A nanobody against a peptidoglycan binding-like domain

We begin with a nanobody that sits against its target mainly through its CDR3 loop. The target is a peptidoglycan binding-like domain-containing protein from a Verrucomicrobiota bacterium.

Starting nanobody: QVQLVESGGGLVQAGGSLRLACIASGRTSSIYSMAWFRQAPGKEREFVAAISWNGGSTYYGESVKGRFTISRDNAKNTVYLQMNRLKPEDTAVYFCAASNFYLFPNSNERLIDFWGQGTQVTVSS

Target: MYGYDGLPPDQIIANVQYALQQLGYFSEAVDGVLGGVTRSAIEDYQVENNLPVTGAIDRPLLISLGFIR

The two are predicted to dock like this:
Amino acid sequence: MYGYDGLPPDQIIANVQYALQQLGYFSEAVDGVLGGVTRSAIEDYQVENNLPVTGAIDRPLLISLGFIR
Amino acid sequence: QVQLVESGGGLVQAGGSLRLACIASGRTSSIYSMAWFRQAPGKEREFVAAISWNGGSTYYGESVKGRFTISRDNAKNTVYLQMNRLKPEDTAVYFCAASNFYLFPNSNERLIDFWGQGTQVTVSS
């Protein structure tokens, strides 16, 4: 796949949390757990960046955050 | 800020070995991965290897898999790249890199927060 799939799920989630934190969407501790606060932060980012609003870590999100091409 | 200092580069004959080291200093508590990238003349900088700081998971570029080994000594804030069976194609400036992100094969350079100055590795035929 794209190499990013080789990371454990918690590391993928932690990377998304760090990116959203740097952008101001996520203010809680980066813990690698896809909980309600993290899903809400993903949704807020997706809305503001004209992405499908899934609340999920999906390919459009990962491309938009710069993790994959 | 974080400073990265590479050492161990040099001239070596094809088939030989070199061991690079990278010492991290400064505010290292937020570093989750360290990596090596390399840049040959006229080429884009390419991913070589990465290691997660806390879990020790390792990732390699396809052209070096099986020949290079990344390792770390967390007590010394040092990452090593053991390079075996070197080929002329491995000639490049090797850069130590550190990131707040967990890195993976072919990670985008923009995920890198800190770069070393680079150390030259030259493999002669």
């Amino acid at each position: 796949m794209y190499g990013y799939d080789g990371l454990p799920p918690d590391q993928i989630i932690a990377n998304v949390q760090y990116a959203l934190q740097q952008l101001g969407y996520f203010s809680e501790a980066v813990d690698g757990v896809l909980g309600g606060v993290t899903r809400s932060a993903i949704e807020d980012y997706q809305v503001e960046n004209n992405l499908p609003v899934t609340g999920a870590i999906d390919r459009p999100l990962l491309i938009s955050l710069g993790f994959i091409r | 800020q974080v400073q990265l200092v590479e050492s161990g580069g040099g001239l070596v004959q094809a088939g030989g070995s070199l061991r690079l080291a990278c010492i991290a200093s400064g505010r290292t508590s937020s570093i989750y991965s360290m990596a090596w990238f390399r840049q040959a003349p006229g080429k884009e900088r390419e991913f070589v290897a990465a290691i997660s700081w806390n879990g020790g998971s390792t990732y390699y570029g396809e052209s070096v898999k099986g020949r290079f080994t990344i390792s770390r000594d967390n007590a010394k804030n040092t990452v090593y790249l053991q390079m075996n069976r070197l080929k002329p194609e491995d000639t490049a400036v090797y850069f130590c890199a550190a990131s707040n992100f967990y890195l993976f094969p072919n990670s985008n350079e923009r995920l890198i927060d800190f770069w070393g100055q680079g150390t030259q590795v030259t493999v002669s035929s």

In CDR3, F101 lies against target N15, Y18, A19 and F67. Its neighbour Y102 covers target L7, Q11, A14 and N15, and hydrogen-bonds to N15 through its backbone. Binder F104 meets target L7 and F67, binder L111 rests on that same F67, and Y59 in CDR2 leans on that same L7.

Numbering is sequential along each chain, without an antibody scheme. All the structures and binding outcomes here are computed, not measured. Each step makes swaps in the working design, the best nanobody so far.

The first step is Y59S, F104N and L111N, and the result is predicted to bind far worse. Three side chains that covered target L7 and F67 become smaller and polar, and no reliable pose emerges. Lost hydrophobic contact is the likely cause, and we keep the starting design.

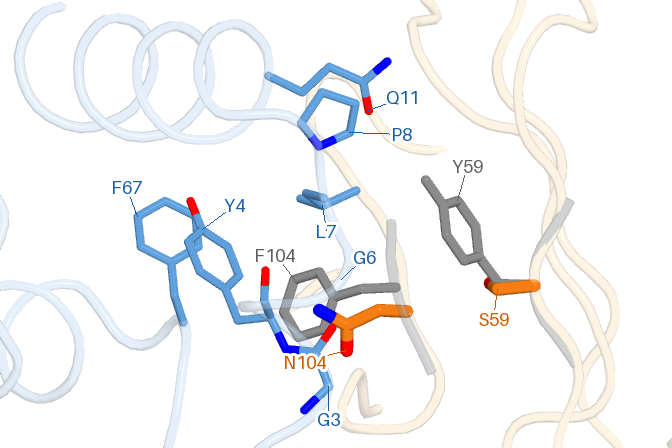
F104N and Y59S are overlaid on the earlier pose near target L7 and F67, with old side chains gray, new ones orange and target residues blue. Dashes in these pictures mark polar contacts in a single prediction; the text follows the consensus of the predictions, so the two can differ.

Next come F101K and N106F, which are predicted to make binding much worse. Binder N106 had no lasting contact, so suspicion falls on the lysine, a charge where a ring lay against target Y18 and F67. Neither swap stays.

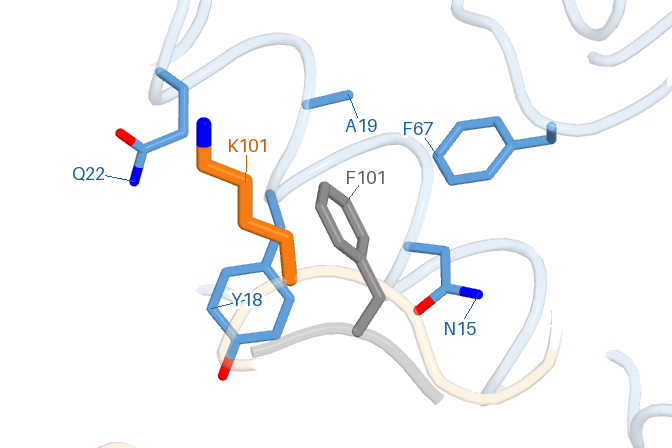
F101K is laid onto the earlier pose beside target Y18 and F67.

With R110N and L111P, the nanobody is predicted to bind far worse. Its R110 only grazed target G66, while its L111 rested on target F67. Proline may both reduce that contact and bend the loop. We drop the pair.

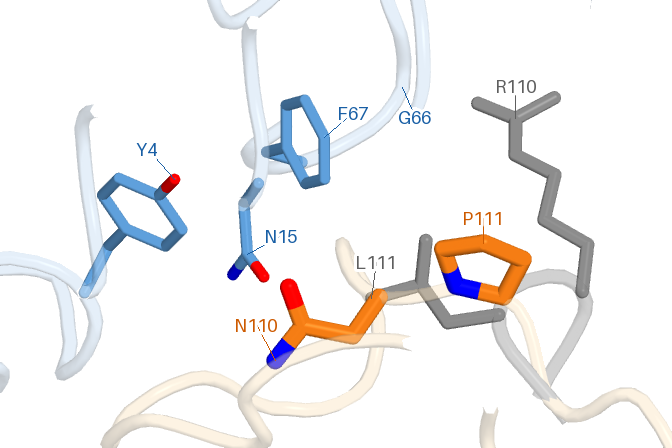
L111P and R110N appear on the earlier pose, near target G66 and F67.

Now take Y102V and N108L: predicted binding is much worse. Valine probably cannot span the surface from target L7 to N15 as tyrosine did, while binder N108 only brushed target G66 and R69. The working design stands.

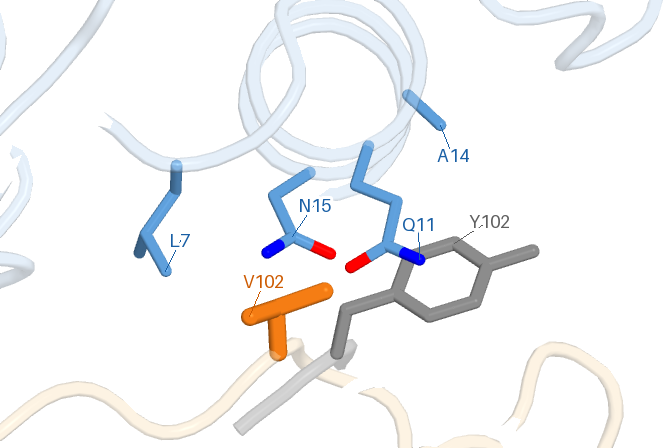
Y102V is shown with target L7, Q11, A14 and N15.

The step combining L103W, N106E and R110S is predicted to bind far worse, and is discarded. The old side chains at most skimmed target L7 and G66, and the variant cannot be placed reliably, so contacts do not explain the loss.

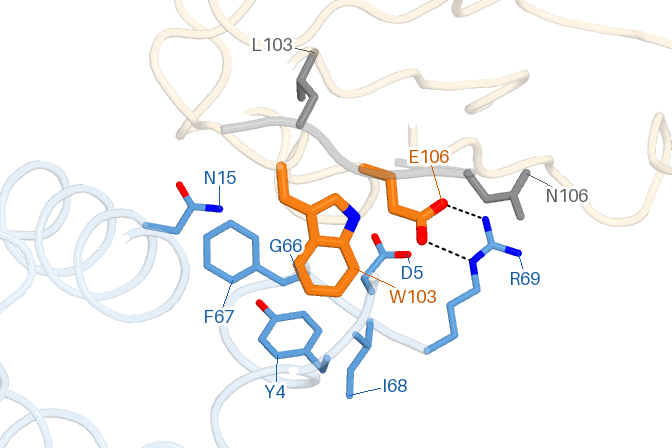
L103W and N106E are drawn with target Y4, D5, F67 and R69.

Swapping in Y32Q, F101L and Y102M gives a design predicted to bind much worse. Binder Y32 had no stable contact, but both rings beside target N15 give way to nonaromatic chains, which may fit that helix poorly. We set this aside.

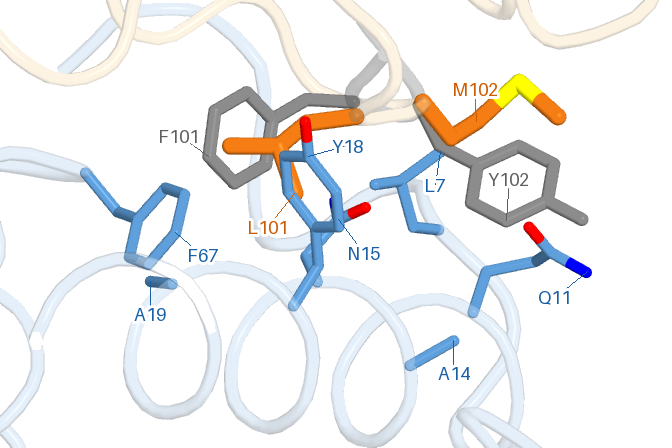
F101L and Y102M appear with target Q11, N15 and Y18.

What about Y32I, Y59F and F101R? Predicted binding is far worse, and none is kept. Binder position 59 retains a ring to offer target L7, whereas arginine brings charge to the largely nonpolar patch at target A19 and F67. That makes F101R the likeliest cause, though it is not isolated.

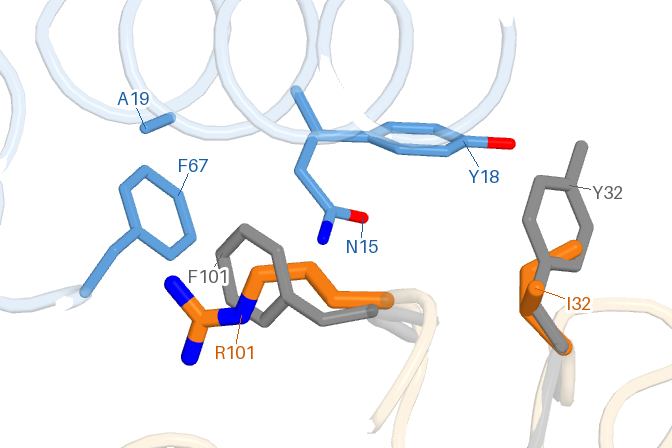
F101R and Y32I are placed on the earlier pose, with target Y18, A19 and F67.

Then we have N100R, R110H and L111N, together predicted to bind much worse. The first two positions made only glancing contact with target Y18 and G66. The third again trades leucine for a polar amide beside target F67, plausibly a poor match. Nothing carries forward.

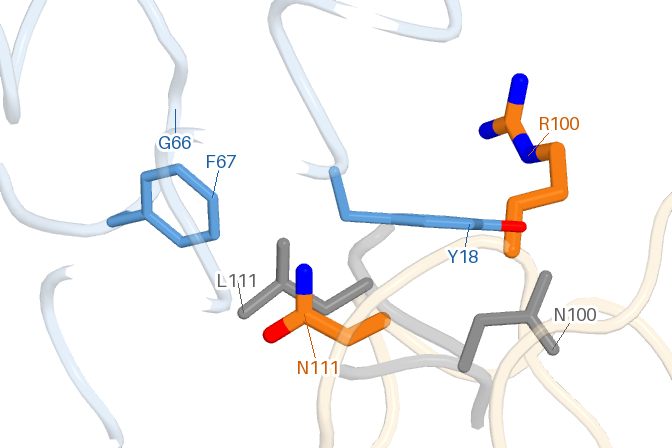
L111N and N100R are shown with target Y18, G66 and F67.

The pair N100D and F101L is predicted to bind far worse, so it goes too. Both old residues lay by target Y18. Leucine lacks the flat face of phenylalanine and aspartate adds a charge, and either could be responsible.

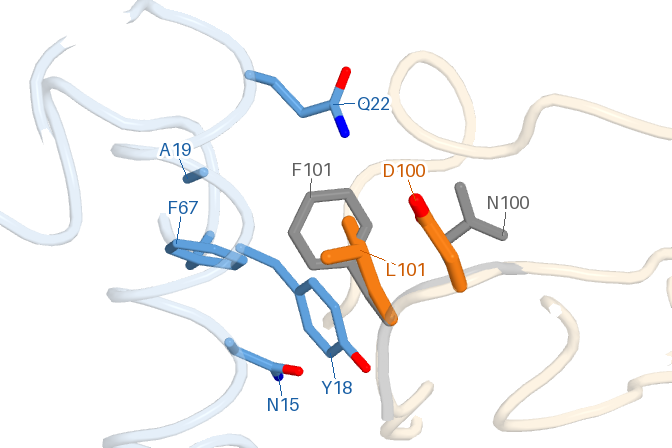
F101L and N100D are overlaid on the earlier pose near target N15, Y18 and Q22.

For Y102F, P105F and R110K, the prediction is much worse binding. The ring facing target Q11 and A14 loses only its hydroxyl. Binder P105 had no persistent contact but may shape the loop. The contacts leave the cause open, and the working design is unchanged.

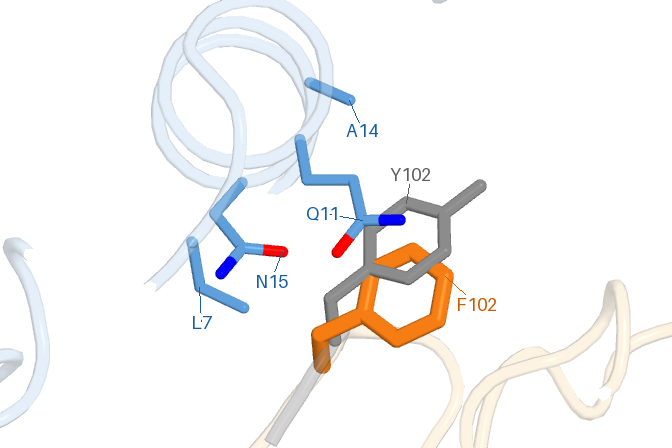
Y102F is set on the earlier pose beside target Q11 and A14.

Combine Y102F with F104R and R110Y, and the design is predicted to bind far worse. Binder F104 lay on target L7 and F67, two oily side chains that probably make poor partners for arginine. We leave these swaps behind.

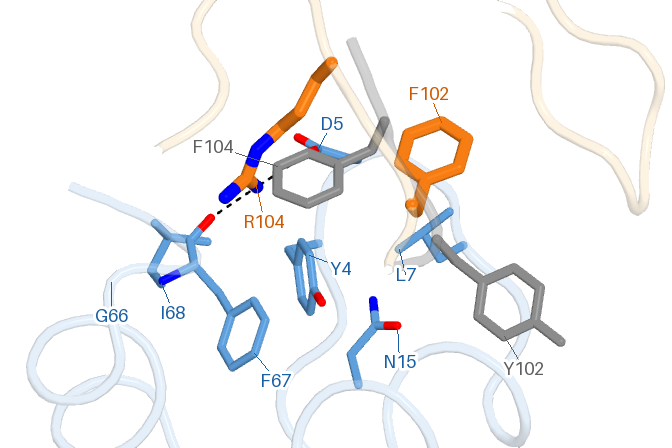
Y102F and F104R are drawn with target Y4, L7, N15 and F67.

Another step joins Y102F, L111P and I112A, with much worse predicted binding. Binder I112 had no regular partner on the target. Proline again displaces the leucine on target F67, a plausible cause, though the swaps cannot be separated. The starting design remains.

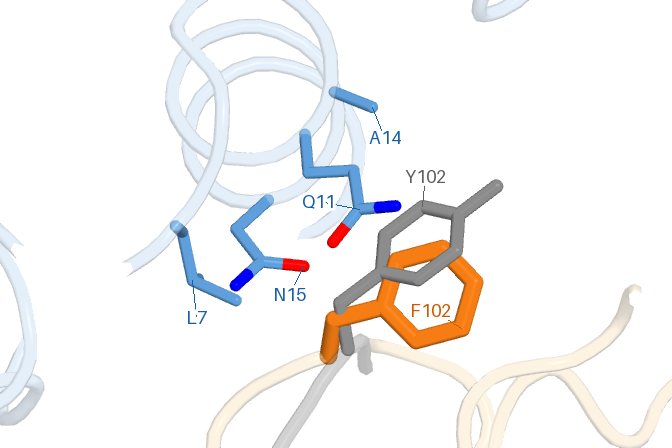
Y102F is superimposed on the earlier pose near target L7 and N15.

Now Y32F, F101L and P105T: this variant is predicted to bind far worse and is not retained. Of the three old residues, only F101 held steady contacts, including target Y18 and F67. Every variant with leucine there has fared badly, suggesting that hydrophobicity alone is insufficient.

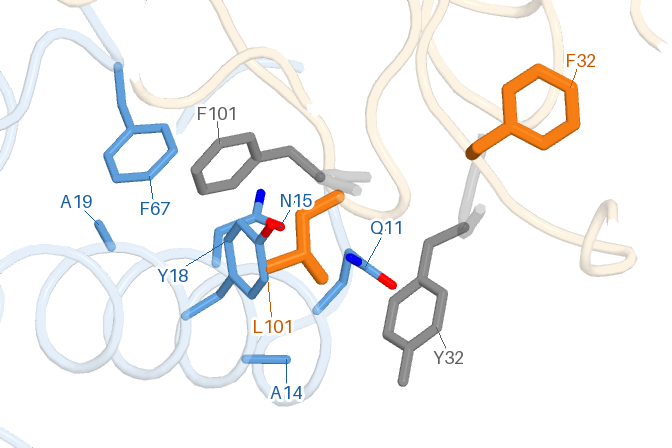
F101L and Y32F appear with target N15, Y18, A19 and F67.

With Y32M, Y59F and F101Y, the nanobody is predicted to bind far better. Its M32, like the tyrosine before it, has no lasting contact. Its F59 still meets target L7, and its Y101 keeps target N15, Y18, A19 and F67, consistent with a need for a ring there. The pose shifts, but these unchanged partners do not explain the gain, and no single swap can take credit. This becomes the working design.

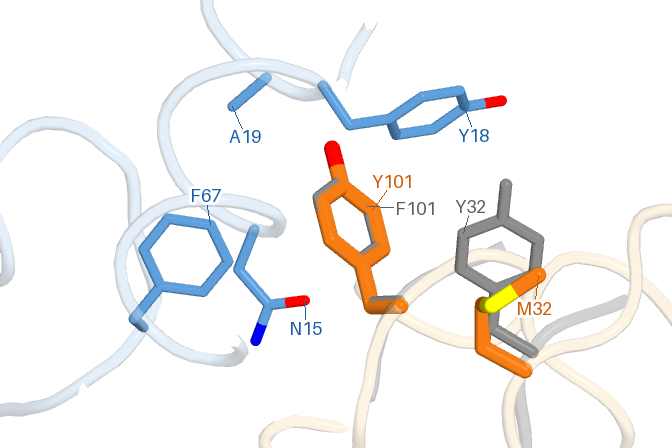
F101Y and Y32M are shown with target N15, Y18, A19 and F67.

From there, M32R, Y101F and L111F give a design predicted to bind better. Binder R32, in CDR1, now lies against target V30 and hydrogen-bonds to its backbone, a job suited to a long side chain rich in donors. Binder F101 keeps the tyrosine's partners and adds target Q22, while binder F111 offers target F67 a ring in place of leucine.

Elsewhere, binder D113 gains contact and a hydrogen bond with target Y18, and binder Y102 stops packing against target N15. The broader interface may account for the improvement, and all three swaps carry forward.

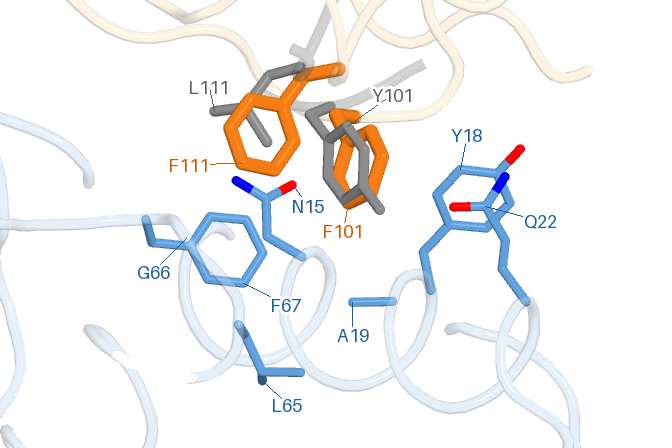
Y101F and L111F are drawn with target Y18, Q22, G66 and F67.

Take Y102F and W in place of F at binder position 104, the swap F104W, and predicted binding is better. Binder F102 keeps target Q11 and A14 and the backbone hydrogen bond to target N15, so the hydroxyl looks dispensable here. The earlier losses with Y102F may reflect its companion swaps or the older pose. The larger W104 ring retains target Y4, L7 and F67 and also reaches G3, perhaps outweighing a lost contact between binder P105 and target D5. We keep both swaps.

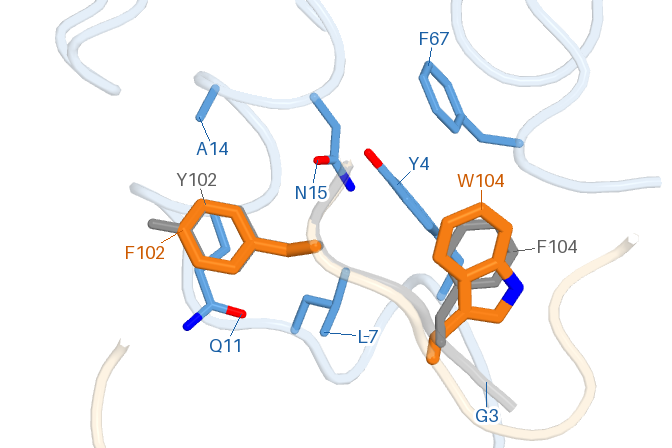
F104W and Y102F appear with target G3, Y4, L7, Q11 and A14.

That working design is the best overall, with a confidently modelled interface, and it is predicted to bind far better than the start. It carries Y32R, Y59F, Y102F, F104W and L111F, with position 101 back at phenylalanine.

Final nanobody: QVQLVESGGGLVQAGGSLRLACIASGRTSSIRSMAWFRQAPGKEREFVAAISWNGGSTFYGESVKGRFTISRDNAKNTVYLQMNRLKPEDTAVYFCAASNFFLWPNSNERFIDFWGQGTQVTVSS

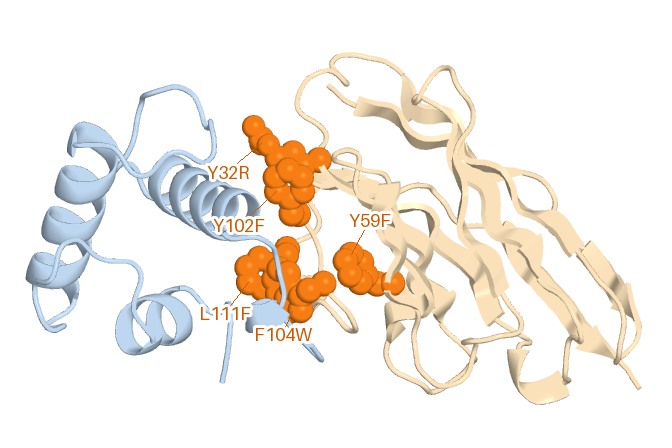
The whole final complex shows the target in pale blue and the binder in pale orange, with side chains that differ from the start as orange spheres.

So what does this target want? The predictions favor an aromatic CDR3. That means phenylalanine or tyrosine at binder position 101 against target N15, Y18, A19 and F67, and either ring at 102 against target Q11 and A14, with its backbone bonded to N15. The best design also has tryptophan at 104, spanning target G3, Y4, L7 and F67, and phenylalanine at 111 on target G66 and F67.

Around those rings, the predictions favor hydrogen bonds: binder R32 and R110 to the backbones of target V30 and L65 respectively, and binder N100 and D113 to target Y18. They argue against charged or small polar side chains facing target L7 and F67, against losing the rings at binder 101 and 102, and against proline at binder 111. Since the swaps always came in groups, each of these preferences remains an inference.